# Changing an antibody Fv against a DNA binding protein

The target was a DNA binding protein, with this sequence: MNATEMLNHILGLDRSDEERSADYHATGDKAFASADDLIAQARELMATDPYKAEELLNLAESRVAQARNYWAR

The starting antibody Fv, numbered sequentially along each chain: VH: QVQLVQSGAEVKKPGSSVKVSCKASGYTFTSYSISWVRQAPGQGLEWIGGIIALDDVTNYNAKFQGRVTITVDKSTTTAYMELSSLRSEDTAVYFCARGDRAGGSGGMDVWGQGTTVTVSS VL: DIQMTQSPSSLSASVGDRVTITCKASQSIGSSLAWYQQKPGKAPKFLIYAASNLASGVPDRFSGSGSGTDFTLTISSLQPEDFATYFCQQYDLAPFTFGQGTKLEIK

Folding the sequences together gives this model.
């Protein structure tokens, strides 16, 4: 390891493509888990509060879109 | 008219907590997120965290994790940020700002006027 | 965390000048970049999102360009009301970090 490589390591500038991809993938996983939970909540409310269920499903759709974008990074 | 109006200036002692409010009006509150950003005197902007108004999901800058709590009250269309264990370096102007429904897709399009928090002994 | 570095830190320019401010990200952020204008004692004002789209009500003398790591804000013909501090912000990956700011002073 040369001096430049050592300095980059100390400053955290030597993150690999796999480490950066893992950050994006984890963020996508979190967004997807949130969407899954919102869908479950909407199913529980569908008969009793369909307006709220629709709001939750709209947010879930946005979260799925976020997850897909993050997973593709 | 879309507007975010924040609570007034605060003077606090080290070790105490502050809770800043942000009243939203002129739009459907649950269709957007709220972020909190601070600016120390003469310094740049620092993102503290945000909340999705519809489902209360929060995301915090790790720097503040454990000291900050962001909440919303849908009935009053008001967001809150509470910062605990205050230190002198927490002296700053604190802004709330509106973001997209799910956060992270388009920047912060409407800002509150700012709340000055001064931490001194 | 994704670091955002602006240059220059400050500049002086005359009314009518073309001004360019740059913002560099420590990793690719695609086009997930916003620009803000802040005058002393005021909240930031939203100027540009997605690197190049003007926010509502922003004069067309403002433009943004770039993708990946290198981004530019341009003011094509500087007006007296444009002296302010300008900030970039990435919103690709939390925490959504800002550049340190560029102070634009009018000669």
């Amino acid at each position: 390891m040369n001096a430049t490589e050592m300095l980059n390591h100390i400053l955290g500038l030597d993150r690999s493509d796999e480490e950066r991809s893992a950050d994006y993938h984890a963020t996508g996983d979190k967004a997807f888990a949130s969407a899954d939970d919102l869908i479950a909540q909407a199913r529980e409310l569908m008969a009793t509060d369909p307006y709220k269920a629709e709001e939750l499903l709209n947010l879930a759709e946005s979260r799925v879109a976020q997850a897909r974008n993050y997973w593709a990074r | 008219q879309v507007q975010l109006v924040q609570s007034g200036a605060e003077v606090k002692k080290p070790g105490s907590s502050v809770k800043v409010s942000c009243k939203a009006s002129g739009y459907t509150f649950t269709s957007y997120s709220i972020s909190w950003v601070r600016q120390a005197p003469g310094q740049g902007l620092e993102w503290i965290g945000g909340i999705i108004a519809l489902d209360d999901v929060t995301n915090y800058n790790a720097k503040f994790q454990g000291r900050v709590t962001i909440t919303v009250d849908k009935s009053t269309t008001t967001a809150y940020m509470e910062l605990s264990s205050l230190r002198s370096e927490d002296t700053a102007v604190y802004f709330c700002a509106r973001g997209d429904r799910a956060g992270g897709s388009g920047g912060m399009d409407v800002w509150g006027q700012g709340t000055t928090v001064t931490v001194s002994s | 965390d994704i670091q955002m570095t602006q240059s220059p830190s400050s500049l002086s320019a005359s009314v009518g000048d073309r001004v360019t401010i740059t913002c560099k990200a420590s990793q690719s952020i695609g086009s997930s970049l916003a620009w803000y204008q802040q005058k002393p004692g005021k909240a930031p004002k939203f100027l540009i999102y997605a690197a190049s789209n003007l926010a509502s009500g922003v004069p067309d003398r403002f433009s943004g360009s770039g993708s990946g790591t290198d981004f530019t804000l341009t003011i094509s013909s500087l007006q007296p009301e444009d002296f302010a501090t300008y900030f970039c912000q990435q919103y690709d990956l939390a925490p959504f970090t800002f550049g340190q700011g560029t102070k634009l002073e009018i000669k």

All structures and outcomes below are computed predictions that have not been checked by experiment.

## Light-chain Asp92→His/Leu93→Met

The starting design served as the first reference. In its CDR-L3 loop, Asp92 hydrogen-bonded to target Tyr24 and Tyr70 and formed a salt bridge with Arg73, while Leu93 rested against target Tyr24 and Thr27. The candidate with histidine and methionine at these positions ranked worse and was dropped.

No reliable binding pose emerged. Losing the negative charge beside target Arg73 is a plausible cost, but the two changes could not be judged separately.

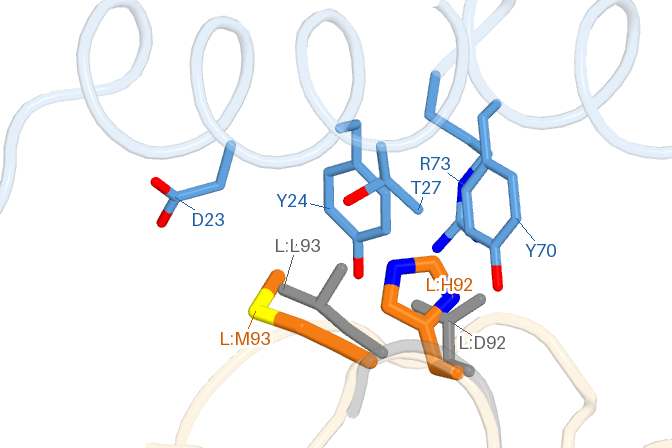
Light-chain Asp92→His/Leu93→Met laid onto the earlier pose near target Tyr24, Thr27, Tyr70 and Arg73, with old side chains gray, new ones orange and target residues blue. Here and below, any dashes link polar atoms that lie close in one sampled model; the text counts only contacts that most of the models share.

## Heavy-chain Asp55→Phe/Arg101→Leu

Asp55 in CDR-H2 lay against target Leu38 and Leu59 and paired with Arg63. Arg101 in CDR-H3 touched target Asn58 and Leu59. Making both positions hydrophobic had a negative predicted effect, so the reference stayed.

This candidate could not be placed on the target with confidence. Hydrophobic side chains might suit the nearby leucines, but phenylalanine cannot form a salt bridge, which may have mattered more.

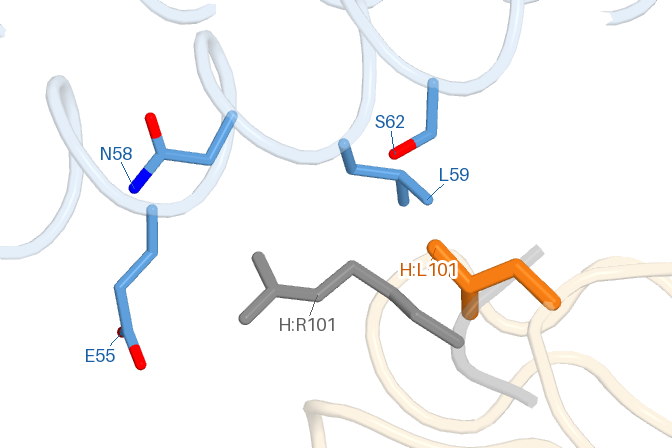
Heavy-chain Arg101→Leu laid onto the earlier pose beside target Glu55, Asn58, Leu59 and Ser62.

## Light-chain Gly30→Ile

Gly30 in CDR-L1 only grazed target Arg73. With isoleucine there, predicted affinity was lower, and glycine was kept.

The new contacts were too uncertain to explain the result. A bulky side chain may simply be awkward at this point in the loop.

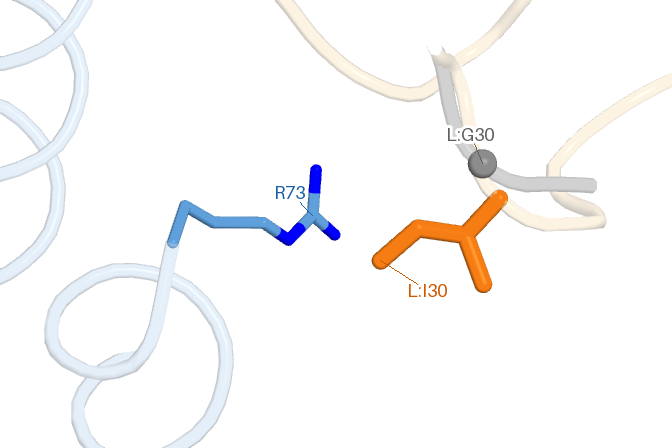
Light-chain Gly30→Ile beside target Arg73.

## Light-chain Ser28→Tyr

Ser28, also in CDR-L1, made marginal contact with target Tyr24 and Arg73. The tyrosine candidate was inferior by the score and was set aside.

An aromatic ring can stack against tyrosine or arginine, but there was no dependable pose to show what this one did.

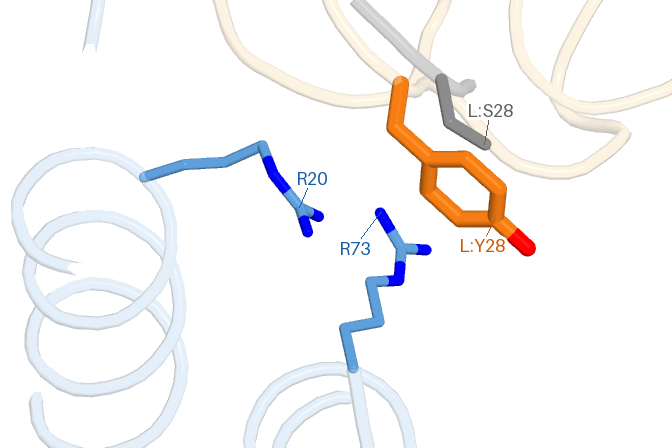
Light-chain Ser28→Tyr with target Arg20 and Arg73.

## Heavy-chain Val57→Asp

Val57 in CDR-H2 scarcely reached target Arg63. With aspartate in its place, the candidate ranked far better and became the reference.

Asp57 formed a salt bridge with that arginine. Giving a positive charge a negative partner probably explains the gain, which came even though light-chain Leu93 lost its packing against target Thr27.

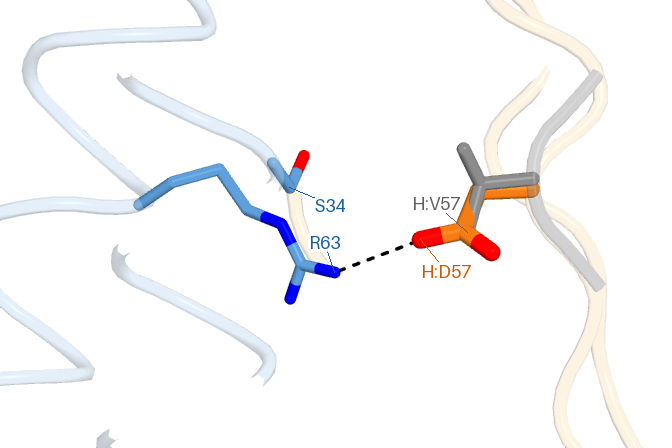
Heavy-chain Val57→Asp with target Ser34 and Arg63.

## Light-chain Gln27→Asp/Gly30→Leu

In CDR-L1, Gln27 leaned on target Arg20 and hydrogen-bonded to Tyr24, while Gly30 brushed target Arg73. The double change was predicted to be advantageous and was carried forward.

Asp27 gave up the hydrogen bond but stayed against target Arg20 and added a salt bridge to it. Leu30 packed against target Arg73. The new charge pair is a likely contributor, although this comparison did not isolate either change.

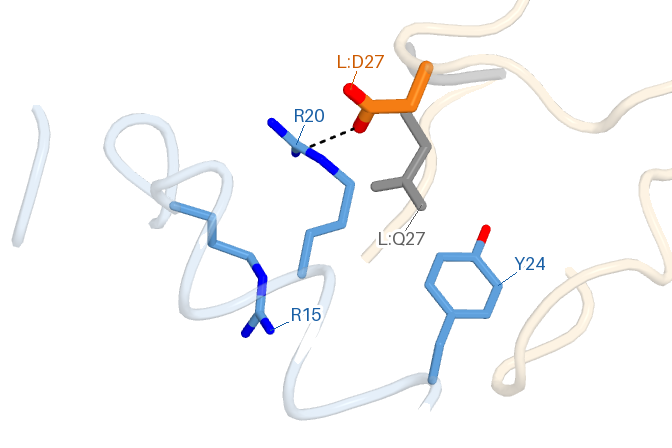
Light-chain Gln27→Asp with target Arg15, Arg20 and Tyr24.

## Heavy-chain Asp57→Phe

Asp57 held its salt bridge with target Arg63 in the reference. Replacing it with phenylalanine was predicted to be damaging, and the candidate was not kept.

The ring spread across target Lys30, Ser34 and Arg63, and heavy-chain Asp55 regained a salt bridge to that arginine that had lapsed. However, heavy-chain Ile52 came away from target Leu59 and Arg63, and heavy-chain Thr30 lost a hydrogen bond to target Glu55. In this setting, the new packing apparently did not repay the lost charge and contacts.

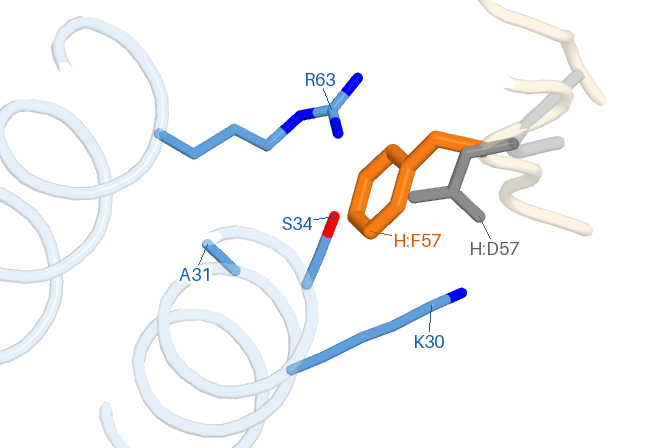
Heavy-chain Asp57→Phe with target Lys30, Ala31, Ser34 and Arg63.

## Heavy-chain Ile52→Thr/Asp57→Phe and light-chain Ala94→Ile

Heavy-chain Ile52 lay against target Leu59 and Arg63, and Asp57 paired with the same arginine. Light-chain Ala94, in CDR-L3, had no lasting contact. The candidate with all three changes was superior by the score and became the reference.

Thr52 kept the packing on target Leu59 and hydrogen-bonded to Arg63, while Phe57 covered target Lys30, Ala31, Ser34 and Arg63. Ile94 settled against target Thr27 and Tyr70, with a backbone hydrogen bond to the latter. New polar links joined heavy-chain Asp55 to target Arg63, heavy-chain Asn59 to target Lys30, and light-chain Asp92 to target Asn69, while some contacts with target Arg20, Glu55 and Asn58 disappeared.

Since Phe57 alone had ranked worse, its companions evidently mattered. The smaller, polar threonine may have helped accommodate the ring, the isoleucine may have added packing independently, or both.

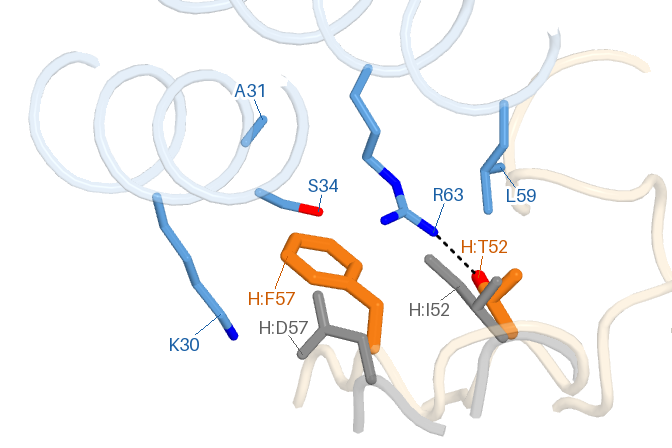
Heavy-chain Ile52→Thr/Asp57→Phe with target Lys30, Ala31, Ser34, Leu59 and Arg63.

## Light-chain Leu30→Gly

By now, Leu30 only skimmed target Arg73. Returning it to glycine gave higher predicted affinity, and this candidate took over as the reference.

Gly30 made no steady contact, so contacts do not explain the gain. Together with the isoleucine result, it suggests that the loop prefers glycine's small size or backbone freedom. It also hints that light-chain Asp27 was the useful half of the earlier double change.

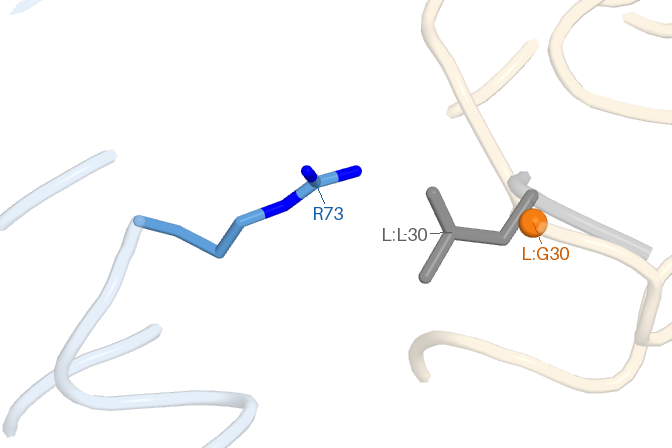
Light-chain Leu30→Gly beside target Arg73.

## Heavy-chain Leu54→Ile/Asp55→Thr/Phe57→Tyr

All three changes fell in CDR-H2. Leu54 sat against target Glu55, Leu56 and Leu59, Asp55 touched target Leu38 and Leu59 and bridged to Arg63, and Phe57 covered target Lys30, Ala31, Ser34 and Arg63. The predicted effect was strongly negative, and none of the changes was kept.

Tyr57 preserved the ring's contacts, but Ile54 and Thr55 hardly reached the target, and the salt bridge was gone. The pose shifted, and heavy-chain Thr52 left target Leu59. This points toward positions 54 and 55, without ruling out a cost from the tyrosine.

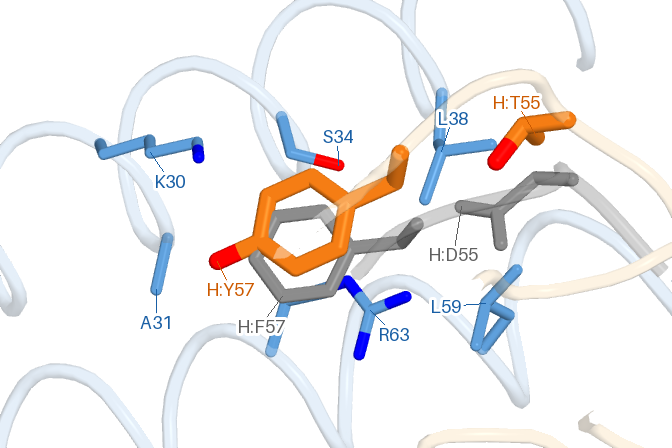
Heavy-chain Asp55→Thr/Phe57→Tyr with target Lys30, Ser34, Leu38, Leu59 and Arg63.

## Heavy-chain Phe57→Ser

This change put a small polar side chain where the ring had spanned target Lys30, Ala31, Ser34 and Arg63. Predicted affinity was much lower, so phenylalanine stayed.

Ser57 retained only a glancing contact with target Arg63. Heavy-chain Thr58 and Asn59 lost their hydrogen bonds to target Lys30, as did heavy-chain Gly103 to target Gln66, although heavy-chain Arg101 regained target Asn58. The ring probably both buried surface and held its neighbours in place.

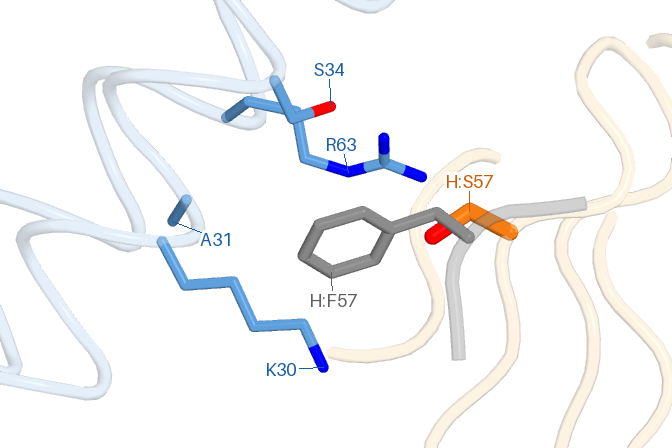
Heavy-chain Phe57→Ser with target Lys30, Ala31, Ser34 and Arg63.

## Heavy-chain Ala102→Ser

Ala102 in CDR-H3 made a backbone hydrogen bond to target Gln66. Serine was predicted to be tolerated, ranking about level with the reference, which kept its alanine.

Ser102 preserved that bond and added another to the same glutamine, but neighbouring heavy-chain Gly103 lost its own. The gain and loss may have cancelled out.

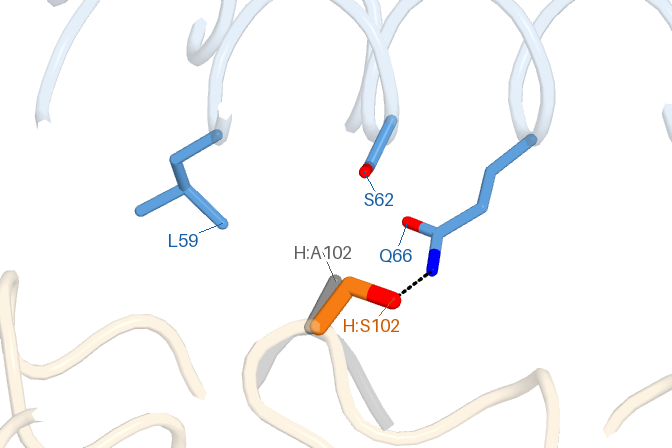
Heavy-chain Ala102→Ser with target Leu59, Ser62 and Gln66.

## Light-chain Ile94→Leu

Ile94 packed against target Thr27 and Tyr70 and made a backbone hydrogen bond to the tyrosine. Its isomer leucine ranked worse and was not adopted.

Leu94 held on to target Tyr70 but missed Thr27. Heavy-chain Phe57 also lost target Ala31, and heavy-chain Gly103 its bond to target Gln66. Shape seems to matter here: isoleucine branches closer to the backbone, which may let it meet both target residues.

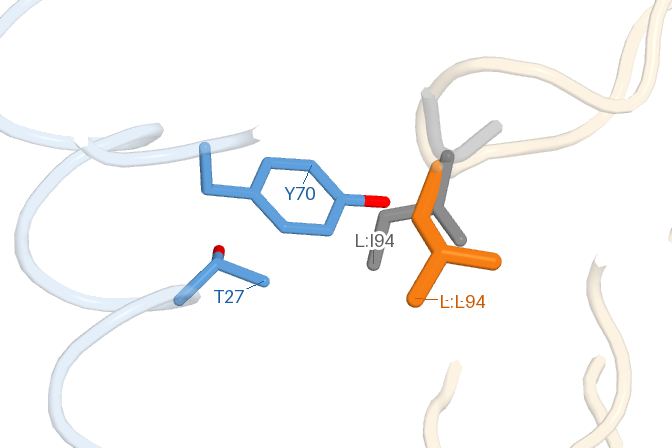
Light-chain Ile94→Leu with target Thr27 and Tyr70.

## Light-chain Asp27→Glu

In the current reference, Asp27 formed its salt bridge with target Arg73. Lengthening it to glutamate left predicted affinity essentially unchanged, and aspartate was retained.

Glu27 reached both target Arg20 and Arg73. The extra salt bridge may have been offset by the cost of ordering a longer side chain and drawing charges out of water.

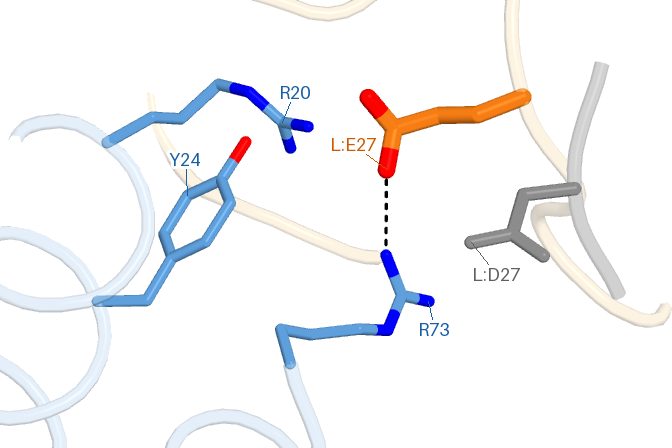
Light-chain Asp27→Glu with target Arg20, Tyr24 and Arg73.

## Heavy-chain Leu54→Ile and light-chain Ile94→Ala

Heavy-chain Leu54 contacted target Glu55, Leu56 and Leu59, while light-chain Ile94 contacted target Thr27 and Tyr70. Changing both produced a candidate far inferior by the score, and the reference stood.

Ile54 packed only against target Leu56. Ala94 kept the backbone hydrogen bond to target Tyr70 but none of the packing, and heavy-chain Asn59 lost its bond to target Lys30. Thinner packing on both chains probably caused the drop, though each change's share is unknown.

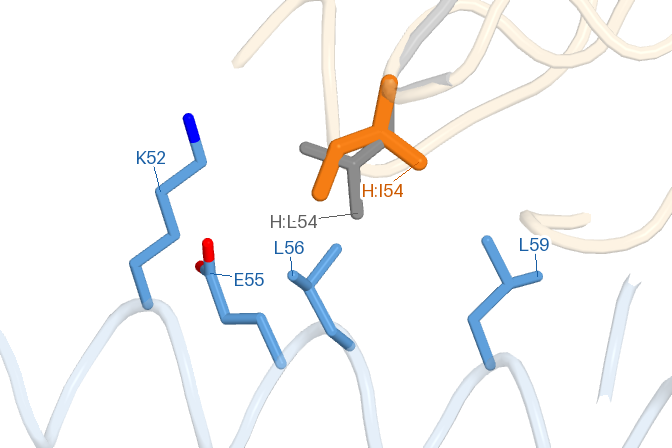
Heavy-chain Leu54→Ile with target Lys52, Glu55, Leu56 and Leu59.

## Heavy-chain Thr52→Asp and light-chain Ile94→His

Heavy-chain Thr52 touched target Leu59 and hydrogen-bonded to Arg63, and light-chain Ile94 lay across target Thr27 and Tyr70. This pair of changes was predicted to be severely damaging and was discarded.

Locally, the contacts looked attractive. Asp52 formed a salt bridge with target Arg63, and His94 added a hydrogen bond to target Tyr70. Yet the packing on target Thr27 vanished, as did the backbone bonds from heavy-chain Ala102 and Gly103 to target Gln66. Those losses, or the cost of placing another acid near heavy-chain Asp55, may have outweighed the new bonds.

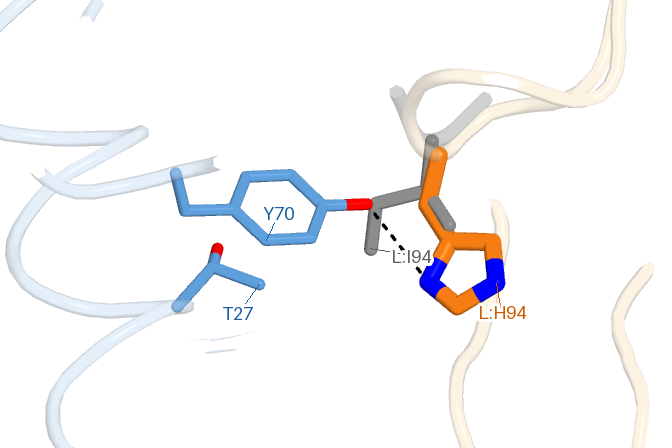
Light-chain Ile94→His with target Thr27 and Tyr70.

## Light-chain Leu93→Gln

Leu93 nestled among target Tyr24, Tyr70 and Arg73. The glutamine candidate ranked far worse, so leucine remained.

Gln93 still touched both tyrosines and hydrogen-bonded to target Tyr24, but it lost Arg73, and heavy-chain Phe57 slipped off target Ala31. A site lined by aromatic rings likely favors a hydrophobic occupant, and the hydrogen bond may not have repaid the cost of burying an amide.

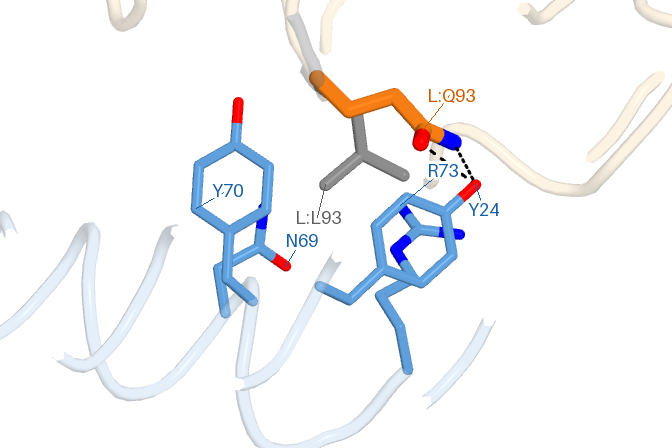
Light-chain Leu93→Gln with target Tyr24, Asn69, Tyr70 and Arg73.

## The best design: heavy-chain Ile52→Thr/Val57→Phe and light-chain Gln27→Asp/Ala94→Ile

The best candidate was the one that restored light-chain Gly30. It ranked far better than the start, and its interface was modelled with confidence.

Its sequence: VH: QVQLVQSGAEVKKPGSSVKVSCKASGYTFTSYSISWVRQAPGQGLEWIGGITALDDFTNYNAKFQGRVTITVDKSTTTAYMELSSLRSEDTAVYFCARGDRAGGSGGMDVWGQGTTVTVSS VL: DIQMTQSPSSLSASVGDRVTITCKASDSIGSSLAWYQQKPGKAPKFLIYAASNLASGVPDRFSGSGSGTDFTLTISSLQPEDFATYFCQQYDLIPFTFGQGTKLEIK

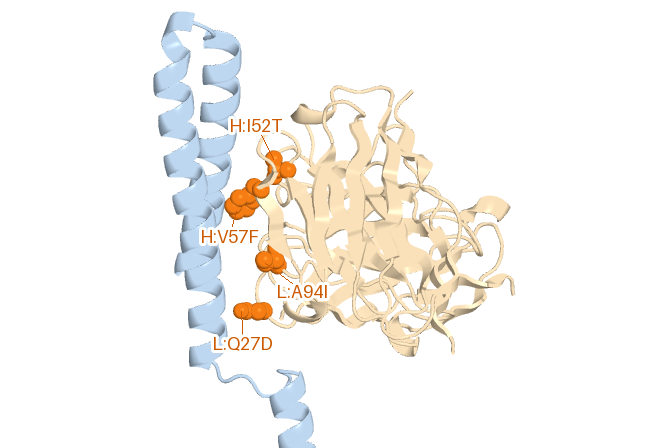
The whole final complex, with the target pale blue, the binder pale orange and the side chains that differ from the start as orange spheres.

## What this target wants from a binder

On the heavy chain, the predictions favored a CDR-H2 fitted around target Leu59 and Arg63, with the small, polar Thr52, the hydrophobic Leu54 and the acidic Asp55. Position 57 could serve in two ways: aspartate paired with target Arg63, while phenylalanine covered the helical surface around target Lys30 and Ser34. The ring came out ahead of aspartate only when accompanied by heavy-chain Thr52 and light-chain Ile94. CDR-H3 added backbone hydrogen bonds to target Gln66 and accepted alanine or serine at position 102.

On the light chain, they favored hydrophobic Leu93 and Ile94 against target Tyr24, Thr27 and Tyr70, either acid at position 27 near the target's arginines, and glycine at position 30. Light-chain Asp92 also paired with target Arg73, though it was never changed alone.

The predictions argued against bulk at light-chain positions 28 and 30, polar replacements for the hydrophobic CDR-L3 residues, and trimming heavy-chain Phe57 to a small side chain. Even swapping isoleucine for leucine could be costly, and extra hydrogen bonds or salt bridges brought no predicted gain when they displaced the close packing of CDR-L3.